Scientist: The binder covers a surface of an EipB family protein from Acetobacteraceae, made of exposed strand edges, the hydrophobic side chains between them and a neighbouring helix.

The target sequence is SATRSGGAVNMVSDYTTLESKDGRHLVFRTVQKSNNTVLQTISGEASLEPKQGGGVVHYEKPIRKTVKLPPGTMFPMAHTAAIIAAAKQKTGSISPLLFDGTGDDGAQYTYITAFKWGAPETAPPFPALKNMLAARVHVAFFGRAQETILPDYEIGMRYFANGVSDMLDMDFGDFRMAGTLRSLTIPSAPRQC

The starting minibinder, 63 residues long, is MDFEDGRVRVKLTHANDSGVTDAEFEFRSDDPEKLLAMPPPAEPYIALSEELLREILGDDDDD

Predicted complex (target, then binder):
């Protein structure tokens, strides 16, 4: 099945979001490139109505369209907080809806298995994560429009108490990917005016 | 685990009123041709401060 000359496949994916503090507005842009050729751009903005009202996505690319978001949809900050809350919780599992702007077909169902924090990680690859509580966390991602028995893909990760992971193991059923964090800059200074 | 050559670099930038998080992941696959079909993994790279977590969760008691 490998028909390429030269061997290596090199892709770059740029994913940028701007999210409002109240978690109700998201601007997103994803650009995927292979060897300097843009393969896909997905961009737009989304909004959520007040609590449990659902929302809407206005895509600009690849095609202008509007898609509804079901009630209960979370943008990435709220979803990250839900993962962290699953560690502190008195309940076993949660199944939030996520919209993160990475696909052109609206929100995804996710399933977050309850977990407990392990020991602090004393030798992480990044100093910002040193001595931070860590755990193995598992999230399954399901099809957006259909009831399915099996997830579209799953992510296992070494997850730190601030919401960052440094190692990902993704399972798509017919192939797997291993991801490693190579750089990290987190906010430590206020935004300039 | 041994992987064939083939890499995806994913650059992730998230901005809000409190600042900007930048992260970069490198992915490898046991089937490198499938890397072209990879969805961008939008999670988990967003570093949340304790203040932002409290605001999002609405938890008054964080003992």
């Amino acid at each position: 099945s490998a028909t390429r000359s030269g061997g290596a496949v090199n892709m770059v994916s740029d994913y940028t979001t701007l999210e409002s503090k109240d978690g109700r507005h998201l601007v997103f842009r994803t650009v995927q490139k292979s060897n300097n050729t843009v393969l896909q751009t997905i961009s737009g903005e989304a909004s959520l109505e007040p609590k449990q009202g659902g929302g809407v996505v206005h895509y600009e690319k690849p095609i202008r369209k509007t898609v509804k978001l079901p009630p209960g949809t979370m943008f990435p900050m709220a979803h990250t907080a839900a993962i962290i809350a699953a560690a502190k919780q008195k309940t076993g599992s949660i199944s939030p809806l996520l919209f993160d702007g990475t696909g052109d077909d609206g929100a995804q169902y996710t399933y977050i298995t309850a977990f407990k924090w392990g020991a602090p990680e004393t030798a992480p690859p990044f100093p910002a994560l040193k001595n931070m509580l860590a755990a193995r966390v598992h999230v399954a991602f399901f099809g957006r429009a259909q009831e399915t028995i099996l997830p579209d893909y799953e992510i296992g990760m070494r997850y730190f108490a601030n919401g960052v992971s440094d190692m990902l193991d993704m399972d798509f059923g017919d192939f797997r990917m291993a991801g490693t964090l190579r750089s990290l800059t987190i906010p430590s200074a206020p935004r300039q005016c | 685990m041994d992987f064939e050559d083939g890499r995806v670099r994913v650059k992730l930038t998230h901005a809000n009123d409190s600042g900007v998080t930048d992260a970069e992941f490198e992915f490898r696959s046991d089937d490198p041709e499938k890397l072209l079909a990879m969805p961008p993994p939008a999670e988990p790279y967003i570093a949340l401060s304790e203040e932002l977590l409290r605001e999002i969760l609405g938890d008054d008691d964080d003992d």

Colleague: All structures and outcomes here are computed by comparing modelled interfaces, not measured. Changes are always to the binder, and the contacts we name are the target's unless we say otherwise.

Scientist: The first trial changes glutamate 26 to aspartate and serine 29 to valine. The glutamate forms a salt bridge with Arg182; the serine hydrogen-bonds to Arg176's backbone. Would that hurt binding?

Colleague: No, likely no real effect, so the starting design remains the baseline. Aspartate keeps the salt bridge, while valine trades the hydrogen bond for packing against Phe175 and Met177.

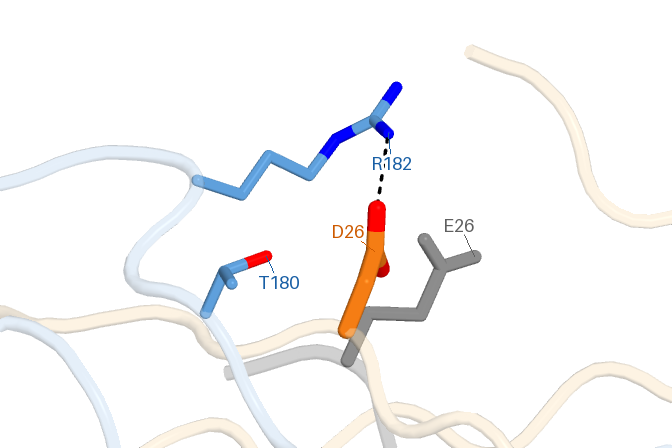
Glutamate 26 to aspartate beside Thr180 and Arg182, with the old side chain gray, the new one orange and target residues blue. These views use one predicted model apiece and draw its polar contacts as dashes; some don't hold up in repeat predictions, and the text doesn't count them.

Scientist: Loop proline 40 grazes Ser13, Gln32 and Thr102. Should I expect a boost from histidine there?

Colleague: No, expect no change. Histidine only brushes the same residues.

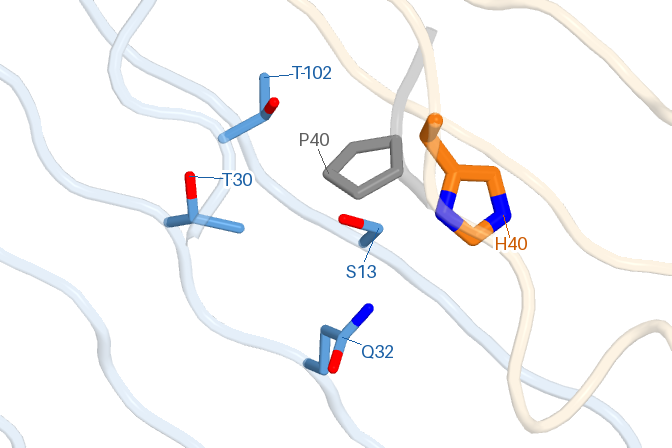
Proline 40 to histidine near Ser13, Thr30, Gln32 and Thr102.

Scientist: Leucine 12 rests on Tyr15; glutamate 33 has no steady contact. Would leucine 12 to asparagine with glutamate 33 to aspartate leave binding unaffected?

Colleague: Yes, essentially, in the prediction. Asparagine still lies against Tyr15, and aspartate stays clear of the target.

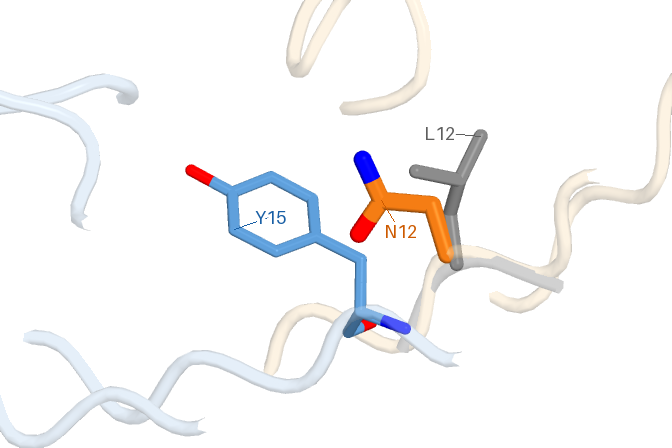
Leucine 12 to asparagine beside Tyr15.

Scientist: Take glutamate 26 to aspartate again, with glutamate 43 to methionine. That loop glutamate hydrogen-bonds to His79. Better or worse?

Colleague: Predicted better, and the pair becomes the baseline. Aspartate still pairs with Arg182, and methionine leaves His79 for Met170. A hydrophobic side chain plausibly suits that nonpolar patch, though neither change is tested alone.

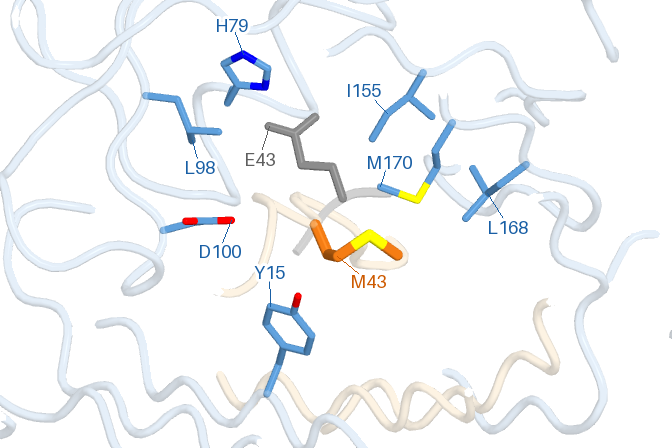
Glutamate 43 to methionine among Tyr15, His79, Asp100, Leu168 and Met170.

Scientist: Aspartate 22 pairs backbones with Thr185; methionine 38 lies against Phe172 and Phe175. Would ordering aspartate 22 to lysine with methionine 38 to tyrosine give me a better binder?

Colleague: No, a worse one is predicted. Lysine keeps the pairing, but tyrosine loses Phe175. Either the rigid ring or the charge reversal could be responsible.

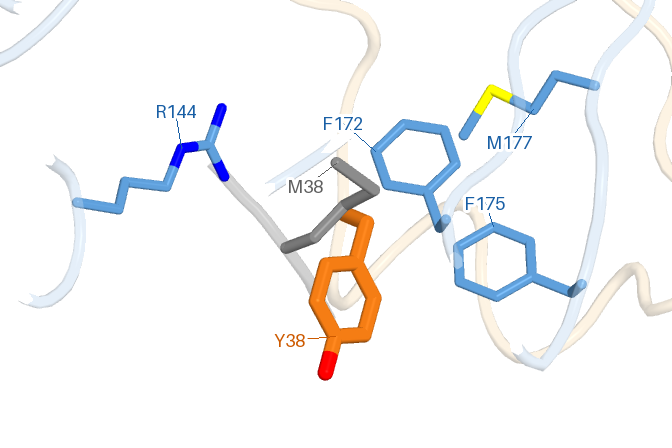
Methionine 38 to tyrosine near Phe172 and Phe175, with the old binder laid onto the new pose.

Scientist: Phenylalanine 25 sits against Asp166, Leu168, Thr180 and Leu181; glutamate 50 has no lasting contact. Would phenylalanine 25 to leucine with glutamate 50 to aspartate hurt?

Colleague: Yes, it's predicted to hurt. Leucine no longer reaches Asp166 and may underfill the site, while position 50 stays out of contact.

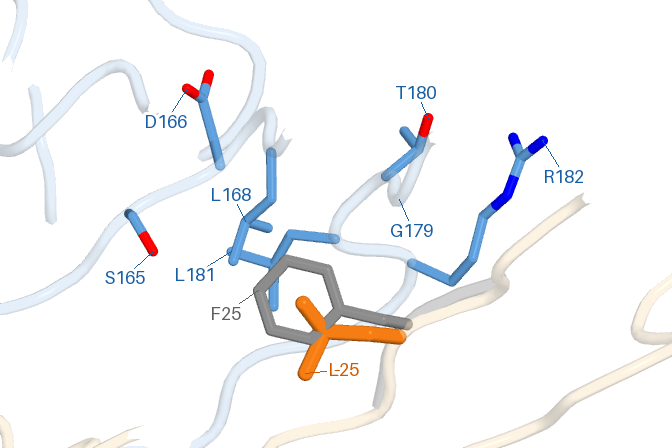
Phenylalanine 25 to leucine among Asp166, Leu168, Thr180 and Leu181.

Scientist: Valine 20 skims Thr185, Ile186 and Pro187. Should I expect a boost from valine 20 to isoleucine alongside phenylalanine 25 to leucine?

Colleague: No, expect a decline. Isoleucine adds little, and leucine again misses Asp166. Both declines share the leucine, making it the likelier cause.

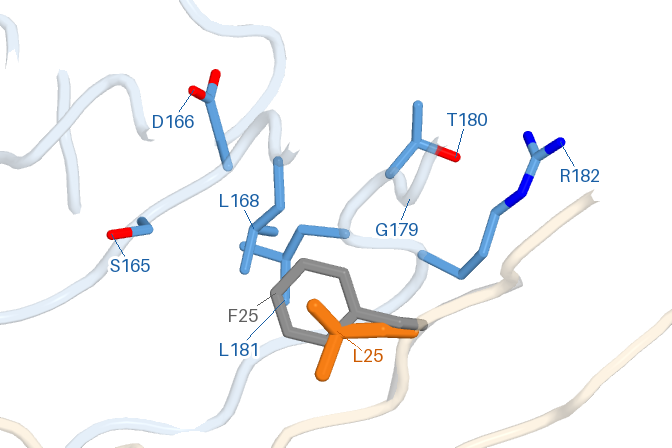
Phenylalanine 25 to leucine beside Asp166, Leu168, Thr180 and Leu181.

Scientist: Aspartate 5 touches Gly7, and glutamate 33 has no steady partner. Would aspartate 5 to glutamate with glutamate 33 to valine leave binding unaffected?

Colleague: No, predicted binding drops. Position 5 gains a backbone hydrogen bond with Val9, and the valine stays off the target, so the contacts don't explain it.

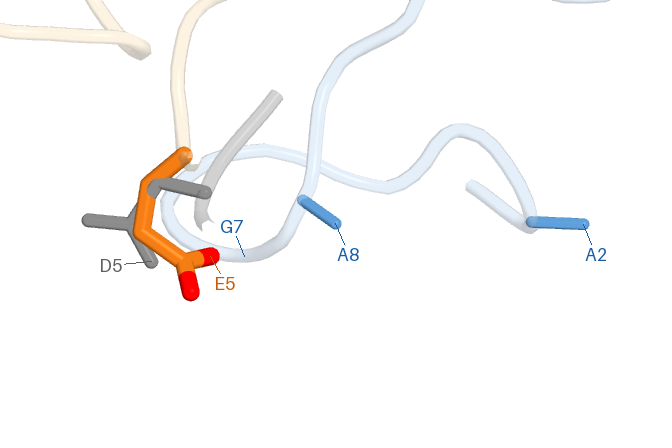
Aspartate 5 to glutamate near Ala2, Gly7 and Ala8.

Scientist: Aspartate 26 bridges to Arg182 and pairs backbones with Thr180. Is glycine there better or worse than the baseline?

Colleague: Worse, in the model. The pairing survives, but the salt bridge and packing with Arg182 vanish. The acid probably matters, and flexible glycine may also loosen the strand.

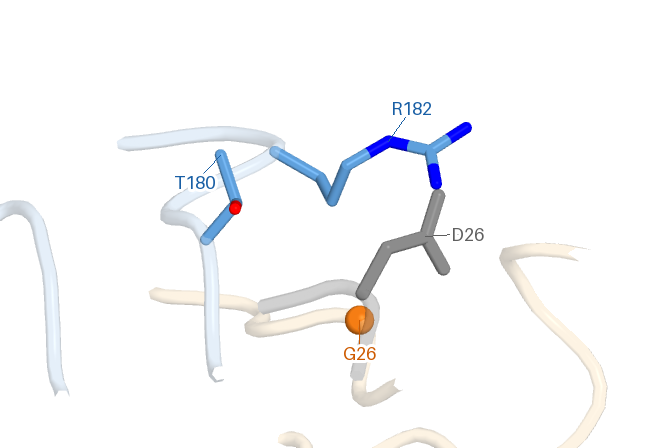
Aspartate 26 to glycine beside Thr180 and Arg182.

Scientist: On the target's helix, leucine 48 meets Thr80 and Ala81, and leucine 57 meets Ile84 and Lys88. Would leucine 48 to isoleucine with leucine 57 to threonine make a better binder?

Colleague: No, it's expected to be worse. Isoleucine shifts to Met77, and the smaller, polar threonine hardly reaches the helix. Poorer hydrophobic coverage is a likely reason.

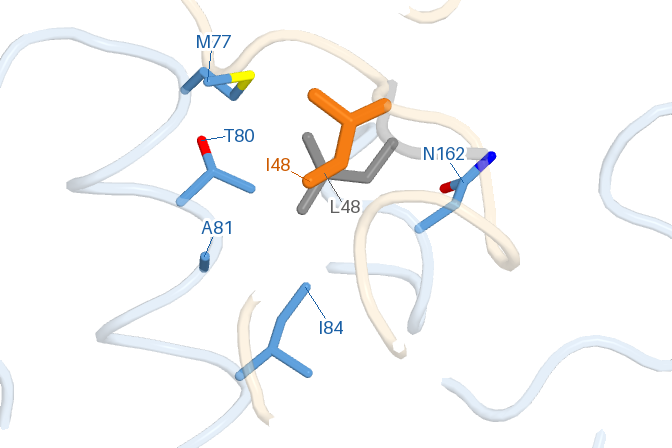
Leucine 48 to isoleucine near Met77, Thr80, Ala81, Ile84 and Asn162.

Scientist: Would serine 29 to valine alone hurt? The serine still bonds to Arg176's backbone.

Colleague: No, it should help, actually, and it joins the baseline. Valine, which suits strands, settles against Phe175 and Met177, and that nonpolar contact apparently outweighs the hydrogen bond. The first trial shows the same contacts without a gain, so the benefit may depend on the surrounding sequence.

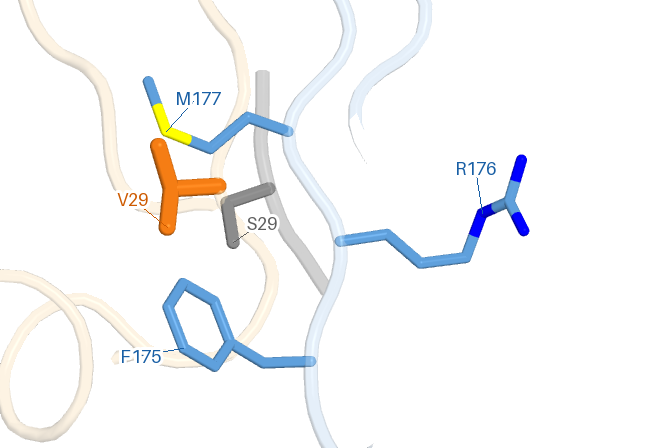
Serine 29 to valine beside Phe175, Arg176 and Met177.

Scientist: Lysine 11 pairs backbones with Ser13 and Tyr15. Should I expect a boost from glutamate there?

Colleague: No, expect no change. The new charge sits near the like-charged Asp14, but the backbone pairing persists and probably matters more.

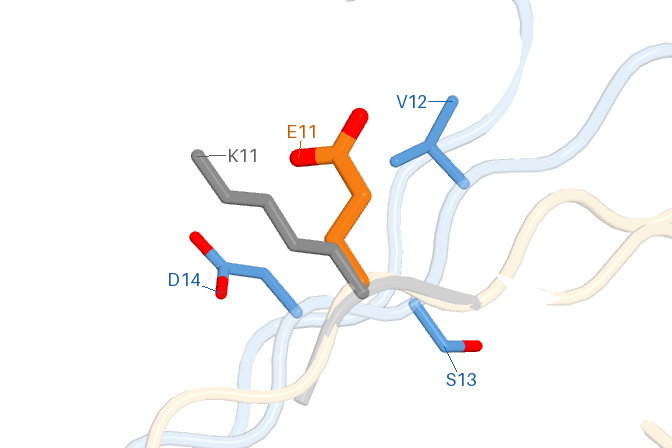
Lysine 11 to glutamate near Val12, Ser13 and Asp14.

Scientist: Aspartate 5 now just brushes Asn10, and isoleucine 46 rests on Pro76. Would aspartate 5 to proline with isoleucine 46 to valine leave binding unaffected?

Colleague: No, predicted binding rises, and both are carried forward. Proline makes no steady contact, while valine meets Pro76, Met77 and Thr80. Binder Ala42 and Met43 also gain backbone hydrogen bonds to Thr102 and Asp100. The smaller valine may let the loop seat more closely, though proline could contribute.

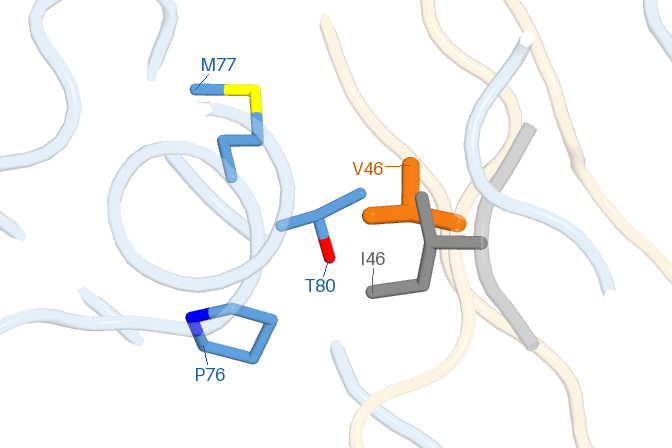
Isoleucine 46 to valine beside Pro76, Met77 and Thr80.

Scientist: Leucine 36, in a binder helix, contacts Met11 and Leu39. Is alanine there better or worse?

Colleague: Predicted worse. Alanine scarcely reaches either residue, probably leaving a gap in the hydrophobic packing.

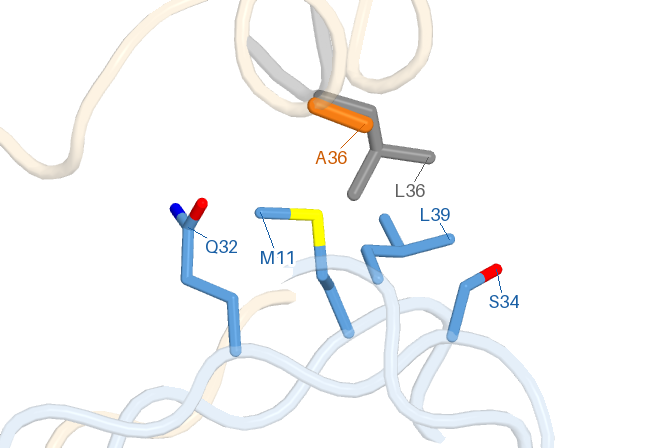
Leucine 36 to alanine near Met11, Gln32, Ser34 and Leu39.

Scientist: Aspartate 26 holds Arg182; methionine 43 touches Tyr15 and Met170, its backbone bonding to Asp100. Would ordering aspartate 26 to glutamate with methionine 43 to phenylalanine get me a better binder?

Colleague: No, a worse one, as modelled. The salt bridge stays and the ring adds Leu168, but the loop's bonds to Asp100 and Thr102 disappear. The bulkier ring may displace the loop, although it isn't tested alone.

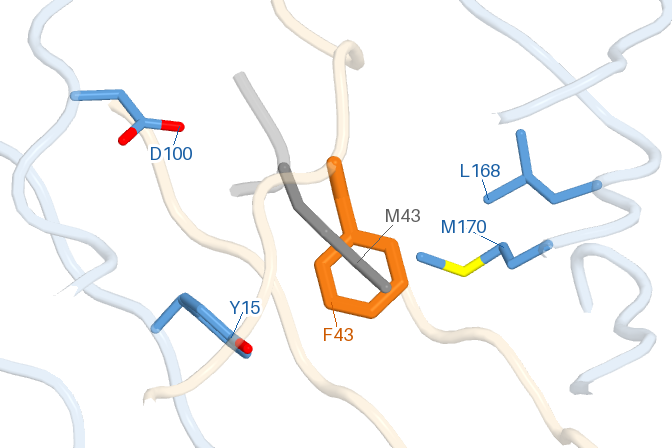
Methionine 43 to phenylalanine among Tyr15, Asp100, Leu168 and Met170.

Scientist: Serine 18 grazes Pro187, and aspartate 62 has no steady contact. Would serine 18 to tryptophan with aspartate 62 to glutamate hurt?

Colleague: No, likely no real effect. Tryptophan reaches Lys21 and Met77, but binder Leu48 loses Met77, perhaps offsetting that. Position 62 stays free.

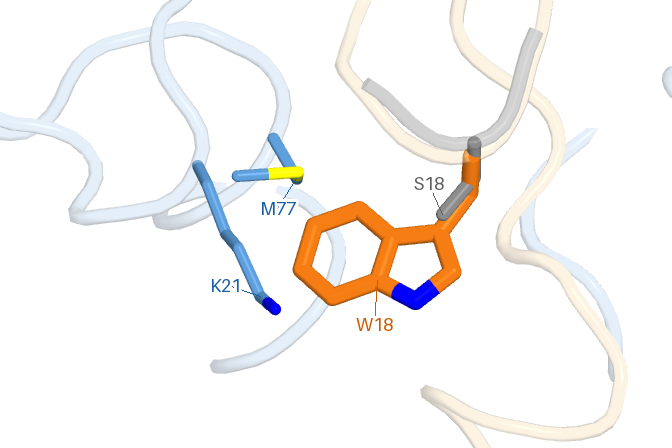
Serine 18 to tryptophan beside Lys21 and Met77.

Scientist: Phenylalanine 25 still occupies its site by Leu168; tyrosine 45 touches Val164 and bonds to Ser165's backbone. Should I expect a boost from phenylalanine 25 to tryptophan with tyrosine 45 to glutamine?

Colleague: No, expect a decline. Glutamine keeps those contacts and tryptophan adds Ser165, Met167 and Gly179, yet the loop's bonds to Asp100 and Thr102 are lost. Tryptophan may crowd the site, or the loop may need its tyrosine.

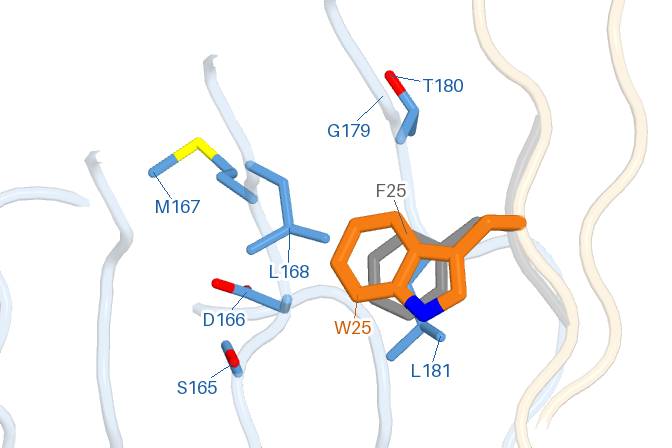
Phenylalanine 25 to tryptophan among Ser165, Asp166, Met167, Leu168, Gly179, Thr180 and Leu181.

Scientist: Would aspartate 62 to leucine, in the tail that makes no steady contact, leave binding unaffected?

Colleague: Yes, the prediction is essentially unchanged. Leucine finds no lasting partner either.

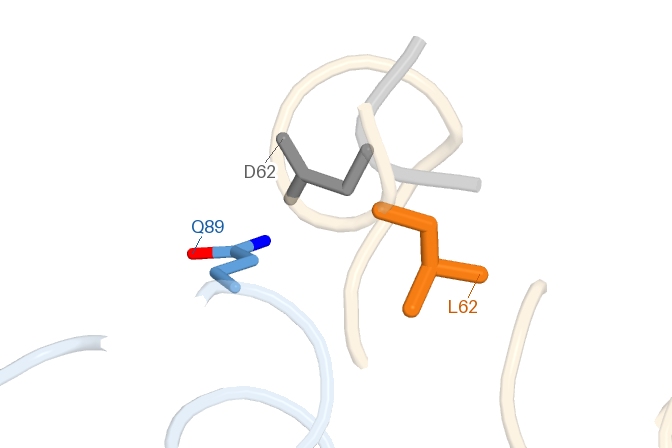
Aspartate 62 to leucine near Gln89.

Scientist: Which design is best overall?

Colleague: The baseline carrying Pro5, Asp26, Val29, Met43 and Val46. It is predicted to bind far better than the start, with a confidently modelled interface.

Its sequence is MDFEPGRVRVKLTHANDSGVTDAEFDFRVDDPEKLLAMPPPAMPYVALSEELLREILGDDDDD

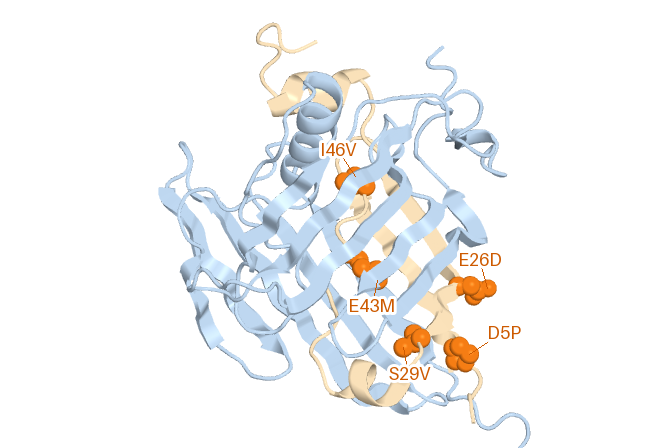
The final complex, with the target pale blue, the binder pale orange and side chains that differ from the start as orange spheres.

Scientist: So what does this target want?

Colleague: The predictions favor binder strands paired along both target edges, Met11 to Glu19 and Arg176 to Thr185. On the binder, they favor an acid at 26 for Arg182, phenylalanine at 25 by Leu168, valine at 29 against Phe175 and Met177, and leucine at 36 against Met11 and Leu39.

With less certainty, since these changes come in pairs, they favor methionines at 38 and 43 for Phe172 and Met170, and valine at 46 with leucines at 48 and 57 along the target's helix. Binder positions 11, 12, 18, 40 and 62 tolerate the replacements tried.

They argue against glycine at 26, trimming the hydrophobic anchors at 25, 36 and 57, and adding bulk that costs the loop its backbone bonds to Asp100 and Thr102.